Researcher: A tyrosine stands out at this site, on a strand where a nanobody's CDR3 loop lies alongside the target, the (S)-ureidoglycine aminohydrolase cupin domain-containing protein of Aspergillus flavus.

The target sequence: MSVGFSHHANADKDNAEKPISCDFFRLEKGSPLVHTYMCDEMKIITKGEFQISDETGQTVSAKPGDVFYFPRGTKATYTTESYGVGFYVWLFHSRRSDEC

The starting nanobody: QVQLQESGGGLVQAGGSLRLSCAASGGTFSTGAMAWFRQAPGKAREFAAGINWYLGFTDYEDSVKGRFTISRDNAKNTMYLQMNSLKPEDTAVYYCAATPGIYLVNLDDESKYNYWGKGTQVTVSS

Predicted structure:
């Protein structure tokens, strides 16, 4: 699995406890990407396609323009037959980048 | 497997009301969104109303806004559609649909729903 990311964060000092953050991700065809969401997250698919499965194994086909909400604790599995690109936004619980 | 069971359909005169129910049962599952789709004779199935299960966000097809109200009861794992001021054009088979724990925000996309009930007939007579 090959991904390139850049992080964009709105680190307003008045909102330092819960700064809003965003990034893009890309997944190439290959091994499934298994991800457990550590933060509540909103995501829009911008290019390509994904198959997204929840912890019960049920799968949703995702295409550009589809919008998803993943509550903290959700476990999801992504696959693609080609590639996919998503844009996502989340909140930290603190200013440290490794916490929600 | 998850099963969806609709109830509450029937024959009603124009201007009347019906309340549809959709009970979700079977195994362990996490519902992300539920919706009602309807299919009139000779027509494609179309979105009527939907609800995001956790956020509570709802959406309605324009022709039913203000007349139909979707709601849920988490304790019973049941979705409802209250249909008021019914018109003959509301005559259709109404299908309950659900998608898994990935919480879909675009409620009107039929292709995102994995589970479907068998449908319940609503007939509105003049």
């Amino acid at each position: 699995m090959s991904v390139g990311f850049s992080h964009h964060a709105n680190a307003d000092k008045d909102n330092a406890e819960k700064p809003i953050s965003c990034d893009f991700f890309r997944l190439e065809k290959g091994s499934p990407l298994v991800h457990t969401y550590m933060c509540d997250e909103m995501k829009i698919i911008t290019k390509g396609e994904f198959q997204i499965s929840d912890e019960t194994g049920q799968t949703v086909s995702a295409k550009p323009g589809d919008v998803f909400y993943f509550p903290r604790g959700t476990k999801a599995t992504y696959t693609t037959e080609s590639y996919g690109v998503g844009f996502y936004v989340w909140l930290f619980h603190s200013r440290r980048s490794d916490e929600c | 497997q998850v099963q969806l069971q609709e109830s509450g359909g029937g024959l009603v005169q124009a201007g009347g009301s019906l309340r549809l129910s959709c009970a979700a049962s079977g195994g362990t599952f996490s519902t992300g969104a539920m919706a009602w789709f309807r299919q009139a004779p000779g027509k494609a199935r179309e979105f009527a109303a939907g609800i995001n299960w956790y956020l509570g966000f709802t959406d309605y097809e324009d022709s039913v806004k203000g007349r139909f109200t979707i709601s849920r009861d988490n304790a019973k794992n049941t979705m409802y559609l209250q249909m008021n001021s019914l018109k003959p054009e509301d005559t259709a088979v109404y299908y309950c649909a659900a998608t898994p724990g990935i919480y879909l925000v675009n409620l009107d996309d039929e292709s995102k729903y994995n589970y479907w009930g068998k449908g319940t007939q609503v007939t509105v007579s003049s």

How do they meet?

Modeller: Every structure and outcome here is a model's prediction, and nothing is measured. Numbering runs sequentially along each chain, with no antibody scheme. The tyrosine is the target's Y69. The binder's Y103 and V105 form backbone hydrogen bonds with Y69 and V67, pairing like neighbouring strands in a sheet, while its D109 and K112 form salt bridges nearby.

Researcher: Each step starts from the best design so far. What does Y103I+D109Y do? The binder's Y103 also rests against the target's Y69 and P71, and D109 pairs with the target's K63.

Modeller: It brings a predicted loss, so neither mutation stays. The model finds no reliable placement for the binder. A ring and a charge disappear together, and this step cannot separate their effects.

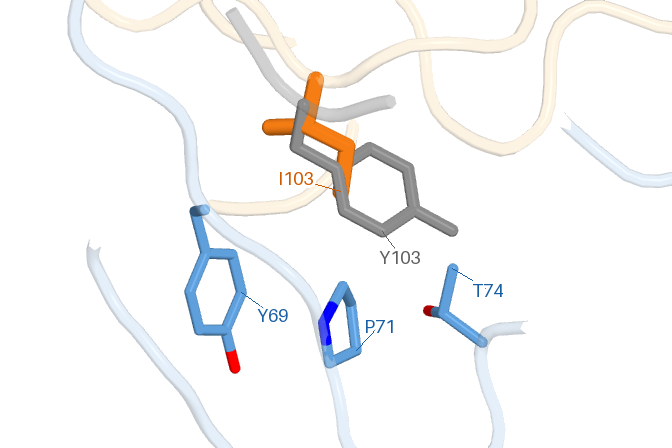
Y103I near the target's Y69, P71 and T74, with the old side chain gray, the new one orange and target residues blue. Dashes in these pictures mark polar contacts in a single prediction; a bond that most other predictions lack is treated as absent in the text.

Researcher: What about L104R? That binder leucine lies against the target's F68.

Modeller: Arginine is inferior by the score, and the binding pose becomes uncertain. A charged group is probably a poor replacement on this greasy patch.

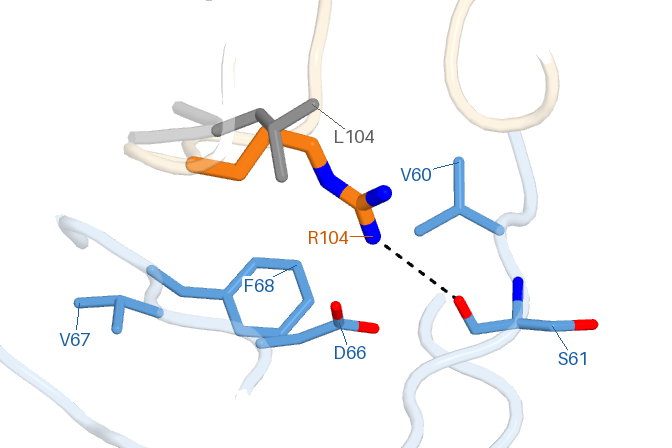
L104R with the target's V60, S61, D66, V67 and F68.

Researcher: The binder's T99 only grazes the target's V60. How does T99L fare?

Modeller: It gives a predicted gain and is carried forward. L99 sits against V60, as the binder's I102 now does, while its P100 loses contact with the target's Q58. A nonpolar residue seems to suit these surroundings better than threonine.

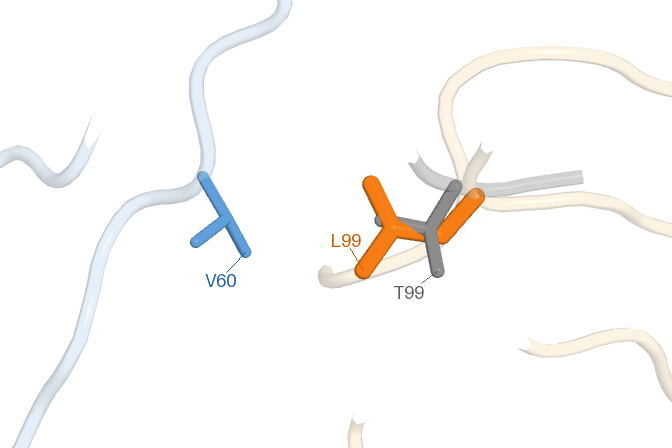
T99L beside the target's V60.

Researcher: And V105Q? The binder's valine pairs its backbone with the target's V67 and touches both V67 and F68.

Modeller: The result is a predicted loss, with no dependable pose. Glutamine could offer the same backbone bonds, so its polar side chain is the likely mismatch.

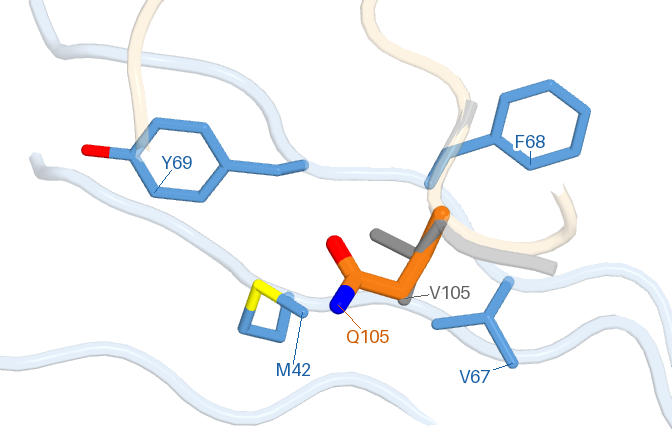
V105Q among the target's M42, V67, F68 and Y69.

Researcher: What if that valine, against the target's V67 and F68, is changed by V105Y?

Modeller: That design is inferior by the score, so valine stays. Y105 keeps its backbone bond and contact with V67 but loses F68, and the binder's N106 stops nestling against V67. The ring may be too bulky here.

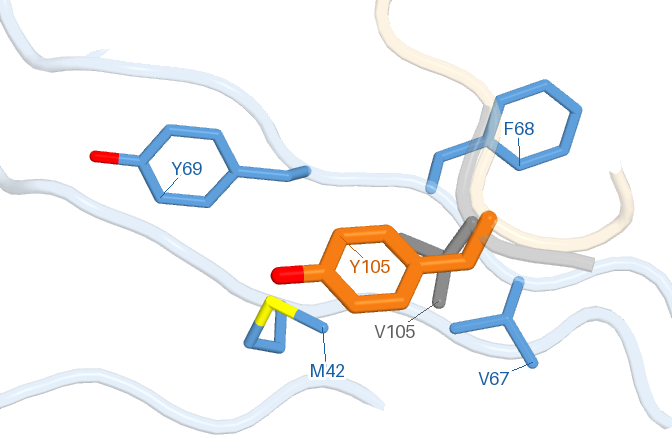
V105Y with the target's M42, V67, F68 and Y69.

Researcher: How about L99P, replacing the binder leucine that rests on the target's V60?

Modeller: The score is essentially unchanged, and leucine stays. P99 has no lasting target contact and the binder's L104 loses F68, but P100 regains Q58 and I102 picks up D54 and F70. These shifts may offset each other, which suggests that touching V60 from here is dispensable.

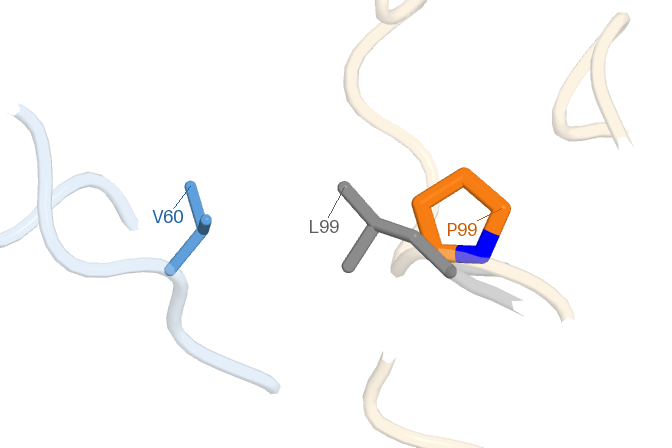
L99P beside the target's V60.

Researcher: What happens with L104F, at the binder leucine touching the target's F68?

Modeller: Phenylalanine is superior by the score and joins T99L in the best design so far. F104 still meets F68, and the binder's P100 gains a backbone hydrogen bond to Q58. Meanwhile its V105 loses F68, N106 sits less closely on V67, and Y115 loses a hydrogen bond to Q58. One aromatic ring against another plausibly makes the better fit.

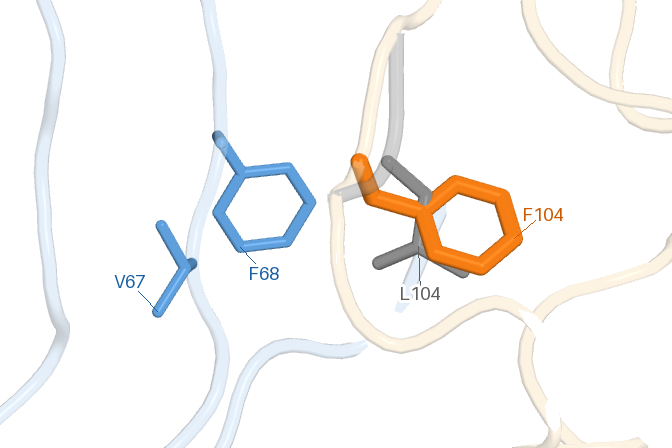
L104F next to the target's V67 and F68.

Researcher: And V105E? The binder's valine still pairs with and touches the target's V67.

Modeller: There is a large predicted loss, and the model cannot settle on a pose. Putting a negative charge against a hydrophobic surface probably costs even more than glutamine's neutral amide.

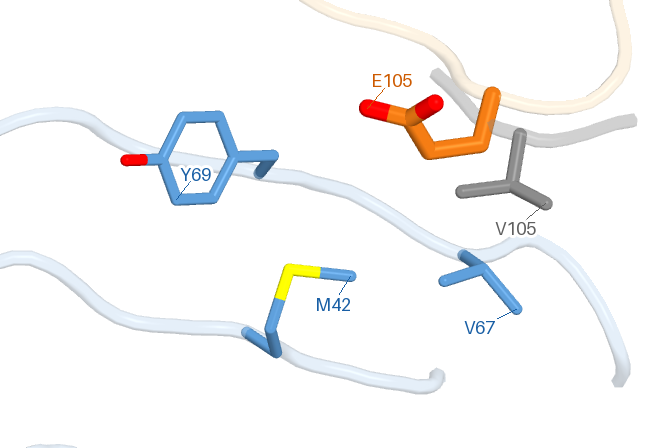
V105E near the target's M42, V67 and Y69.

Researcher: The binder's N114 hydrogen-bonds to the backbone of the target's T59. What does N114Q do?

Modeller: It is inferior by the score and is dropped. Q114 keeps that bond, and the binder's F104 and V105 gain contact with D66 and F68 respectively. However, L99 loses Q58 and K112 no longer lies against D66. The longer side chain may preserve its bond by nudging the loop.

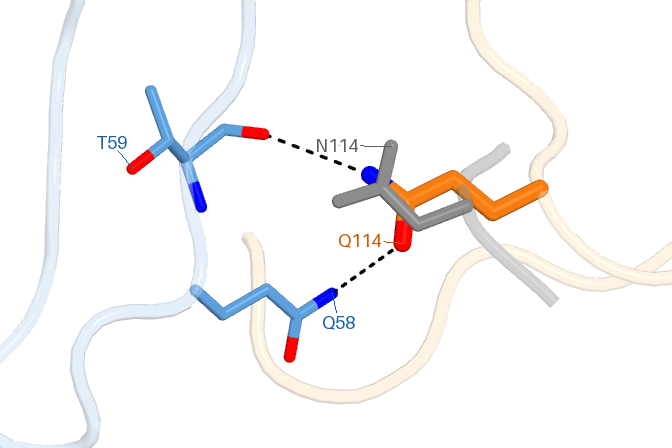
N114Q with the target's Q58 and T59.

Researcher: What about Y103V? The binder's tyrosine pairs with the backbone of the target's Y69 and touches Y69 and P71.

Modeller: A predicted gain makes this the best design so far. V103 keeps the backbone bond and the Y69 contact while giving up P71. Valine's branched side chain favors an extended backbone, which may help the strand pairing.

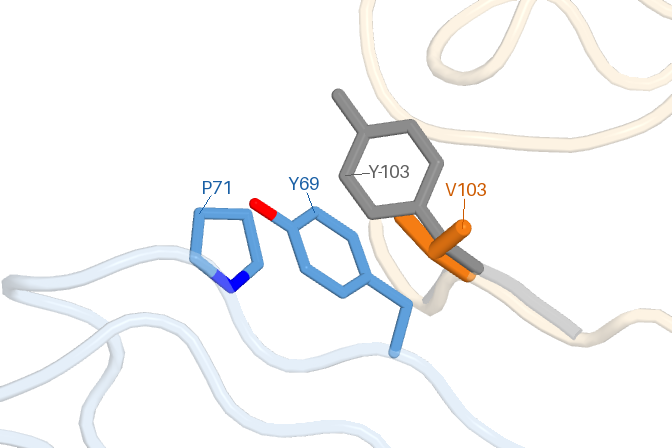
Y103V beside the target's Y69 and P71.

Researcher: How does F104G fare, given that the binder's ring lies on the target's F68?

Modeller: Glycine is far inferior by the score, so phenylalanine stays. G104 only brushes V67, F68 and Y69. The binder's I102 gains S53, but L99's contact and P100's bond with Q58 go, as does K112's snug fit against D66. Removing the ring probably leaves a gap and loosens the loop.

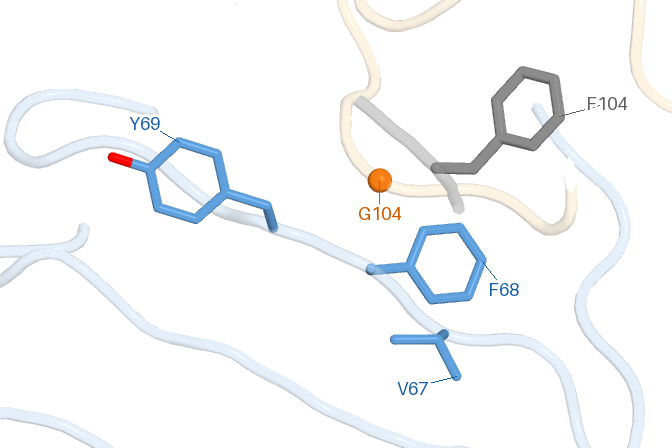
F104G with the target's V67, F68 and Y69.

Researcher: And V103F, at the binder valine that pairs with and touches the target's Y69?

Modeller: It produces a large predicted loss, and valine is retained. F103 keeps both Y69 interactions and reaches P71, while the binder's F104 gains D66 and N106 settles against V67. These added contacts don't explain the loss, though both aromatic residues now trail valine here.

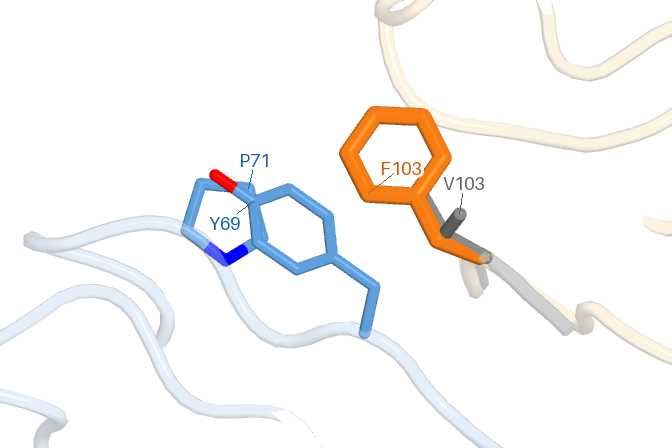
V103F beside the target's Y69 and P71.

Researcher: The binder's P100 rests on the target's Q58 and bonds to it through its backbone. What follows from P100S?

Modeller: A predicted loss, so proline remains. S100 hardly reaches Q58. The binder's N114 and Y115 now hydrogen-bond to Q58, but N114 lets go of T59 and L99 loses its Q58 contact. Proline's rigidity may hold this stretch in a useful shape.

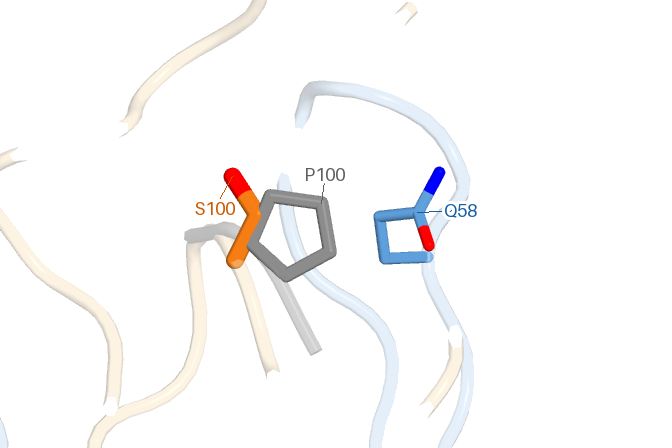
P100S next to the target's Q58.

Researcher: What about D109Y alone? The binder's aspartate forms a salt bridge with the target's K63, although the like-charged D66 is close.

Modeller: The design is far inferior by the score, with no trustworthy pose. The salt bridge apparently outweighs any repulsion from D66, though tyrosine's bulk could also hurt. This mutation may account for the loss with Y103I+D109Y, leaving isoleucine's own effect unknown.

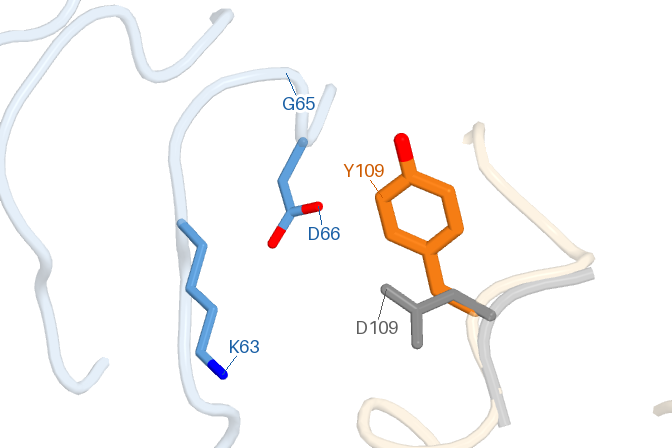
D109Y near the target's K63, G65 and D66.

Researcher: And K112Y? The binder's lysine lies against the target's V60 and D66, forms a salt bridge with D66 and hydrogen-bonds to the S61 backbone, with the positive K63 nearby.

Modeller: The predicted loss is large, and the binder's placement becomes unclear. Tyrosine probably cannot replace a flexible chain whose charged tip serves two partners.

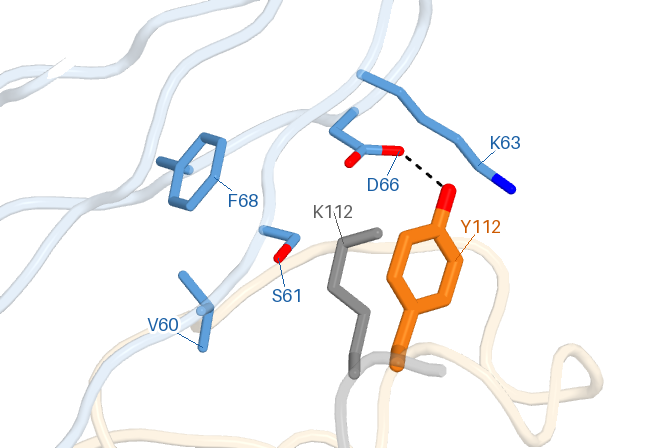
K112Y among the target's V60, S61, K63, D66 and F68.

Researcher: What does K112E do to that binder lysine's position, between the target's V60, S61, K63 and D66?

Modeller: It too is far inferior by the score, so lysine stays. No convincing pose emerges. Glutamate might attract K63, but it would repel D66 and cannot donate a hydrogen bond to S61, which likely matters more.

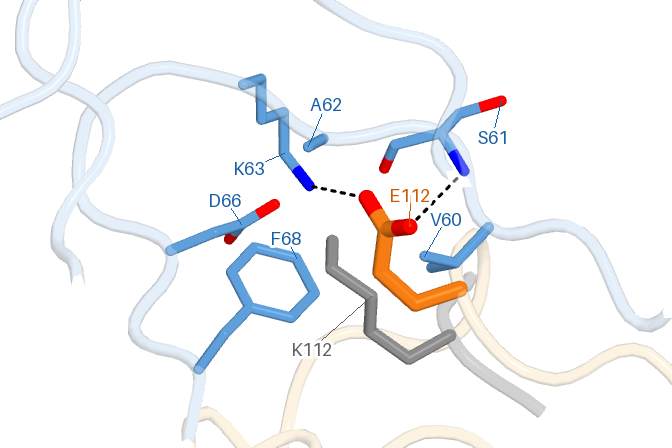
K112E among the target's V60, S61, A62, K63, D66 and F68.

Researcher: The binder's L99 currently touches the target's Q58 and V60. How does L99D fare?

Modeller: It is set aside after a large predicted loss. D99 just skims Q58. The binder's P100 loses its bond to Q58, and I102 trades Q58 for I52 and F70. Since proline is tolerated without a steady contact, the trouble is probably a charge in nonpolar surroundings.

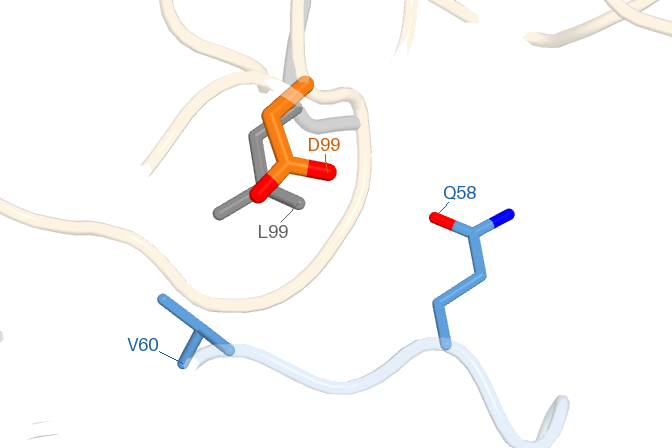
L99D with the target's Q58 and V60.

Researcher: What about T31R+V105L? The binder's T31, in CDR1, has no consistent target contact, and V105 pairs with and touches the target's V67.

Modeller: Together they are superior by the score, and both are kept. R31 only grazes the target's T74. L105 keeps the V67 interactions and also reaches M42. That hydrophobic contact is a plausible contributor, but neither mutation appears alone, so the credit cannot be assigned.

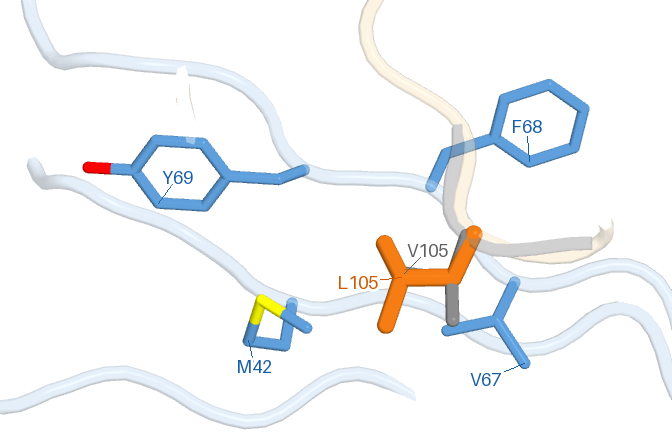
V105L among the target's M42, V67, F68 and Y69.

Researcher: And N106R? The binder's asparagine hydrogen-bonds to the backbone of the target's G65 and V67 and rests against D66.

Modeller: That gives a predicted loss and is not kept. R106 makes only glancing contact with G65 and D66, and the hydrogen bonds vanish. Despite the nearby negative charge, a short amide seems to fit this backbone better.

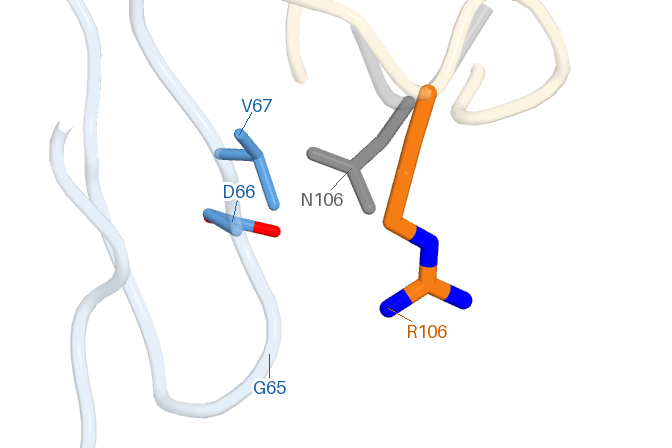
N106R near the target's G65, D66 and V67.

Researcher: Which design comes out best overall?

Modeller: The one carrying T31R+T99L+Y103V+L104F+V105L. It shows a large predicted gain over the start, and its modelled interface is confident.

Its sequence: QVQLQESGGGLVQAGGSLRLSCAASGGTFSRGAMAWFRQAPGKAREFAAGINWYLGFTDYEDSVKGRFTISRDNAKNTMYLQMNSLKPEDTAVYYCAALPGIVFLNLDDESKYNYWGKGTQVTVSS

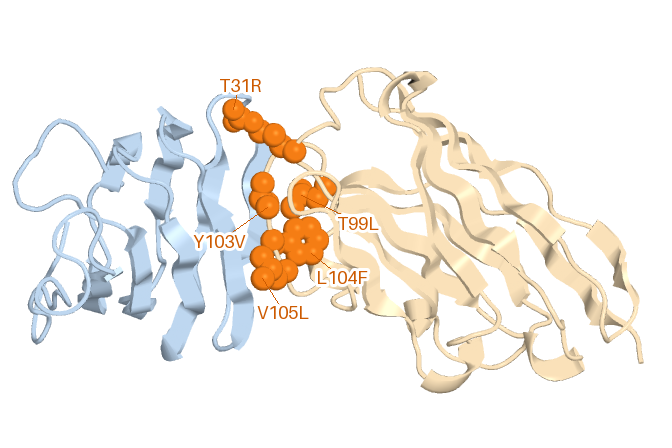
The whole final complex, with the target pale blue, the binder pale orange and side chains that differ from the start as orange spheres.

Researcher: So what does this target want from a binder?

Modeller: The predictions favor a CDR3 that pairs its backbone with the target's V67 and Y69 and covers the adjacent hydrophobic surface. That means compact valine at binder position 103, phenylalanine at 104 against F68, and a medium aliphatic residue at 105, where leucine reaches M42 but is only assessed together with R31. Position 99 prefers a nonpolar residue, and 100 prefers proline to serine. I102 and CDR2's Y54 and L55 add contacts, though no step varies them.

Around that core, the predictions favor keeping the binder's D109 opposite K63 and its K112 opposite D66, with short amides at 106 and 114 bonding to the target's backbone. They argue against charges at 99, 104 and 105, glutamine or tyrosine at 105, aromatic rings at 103, glycine at 104, longer side chains at 106 and 114, and breaking either salt bridge.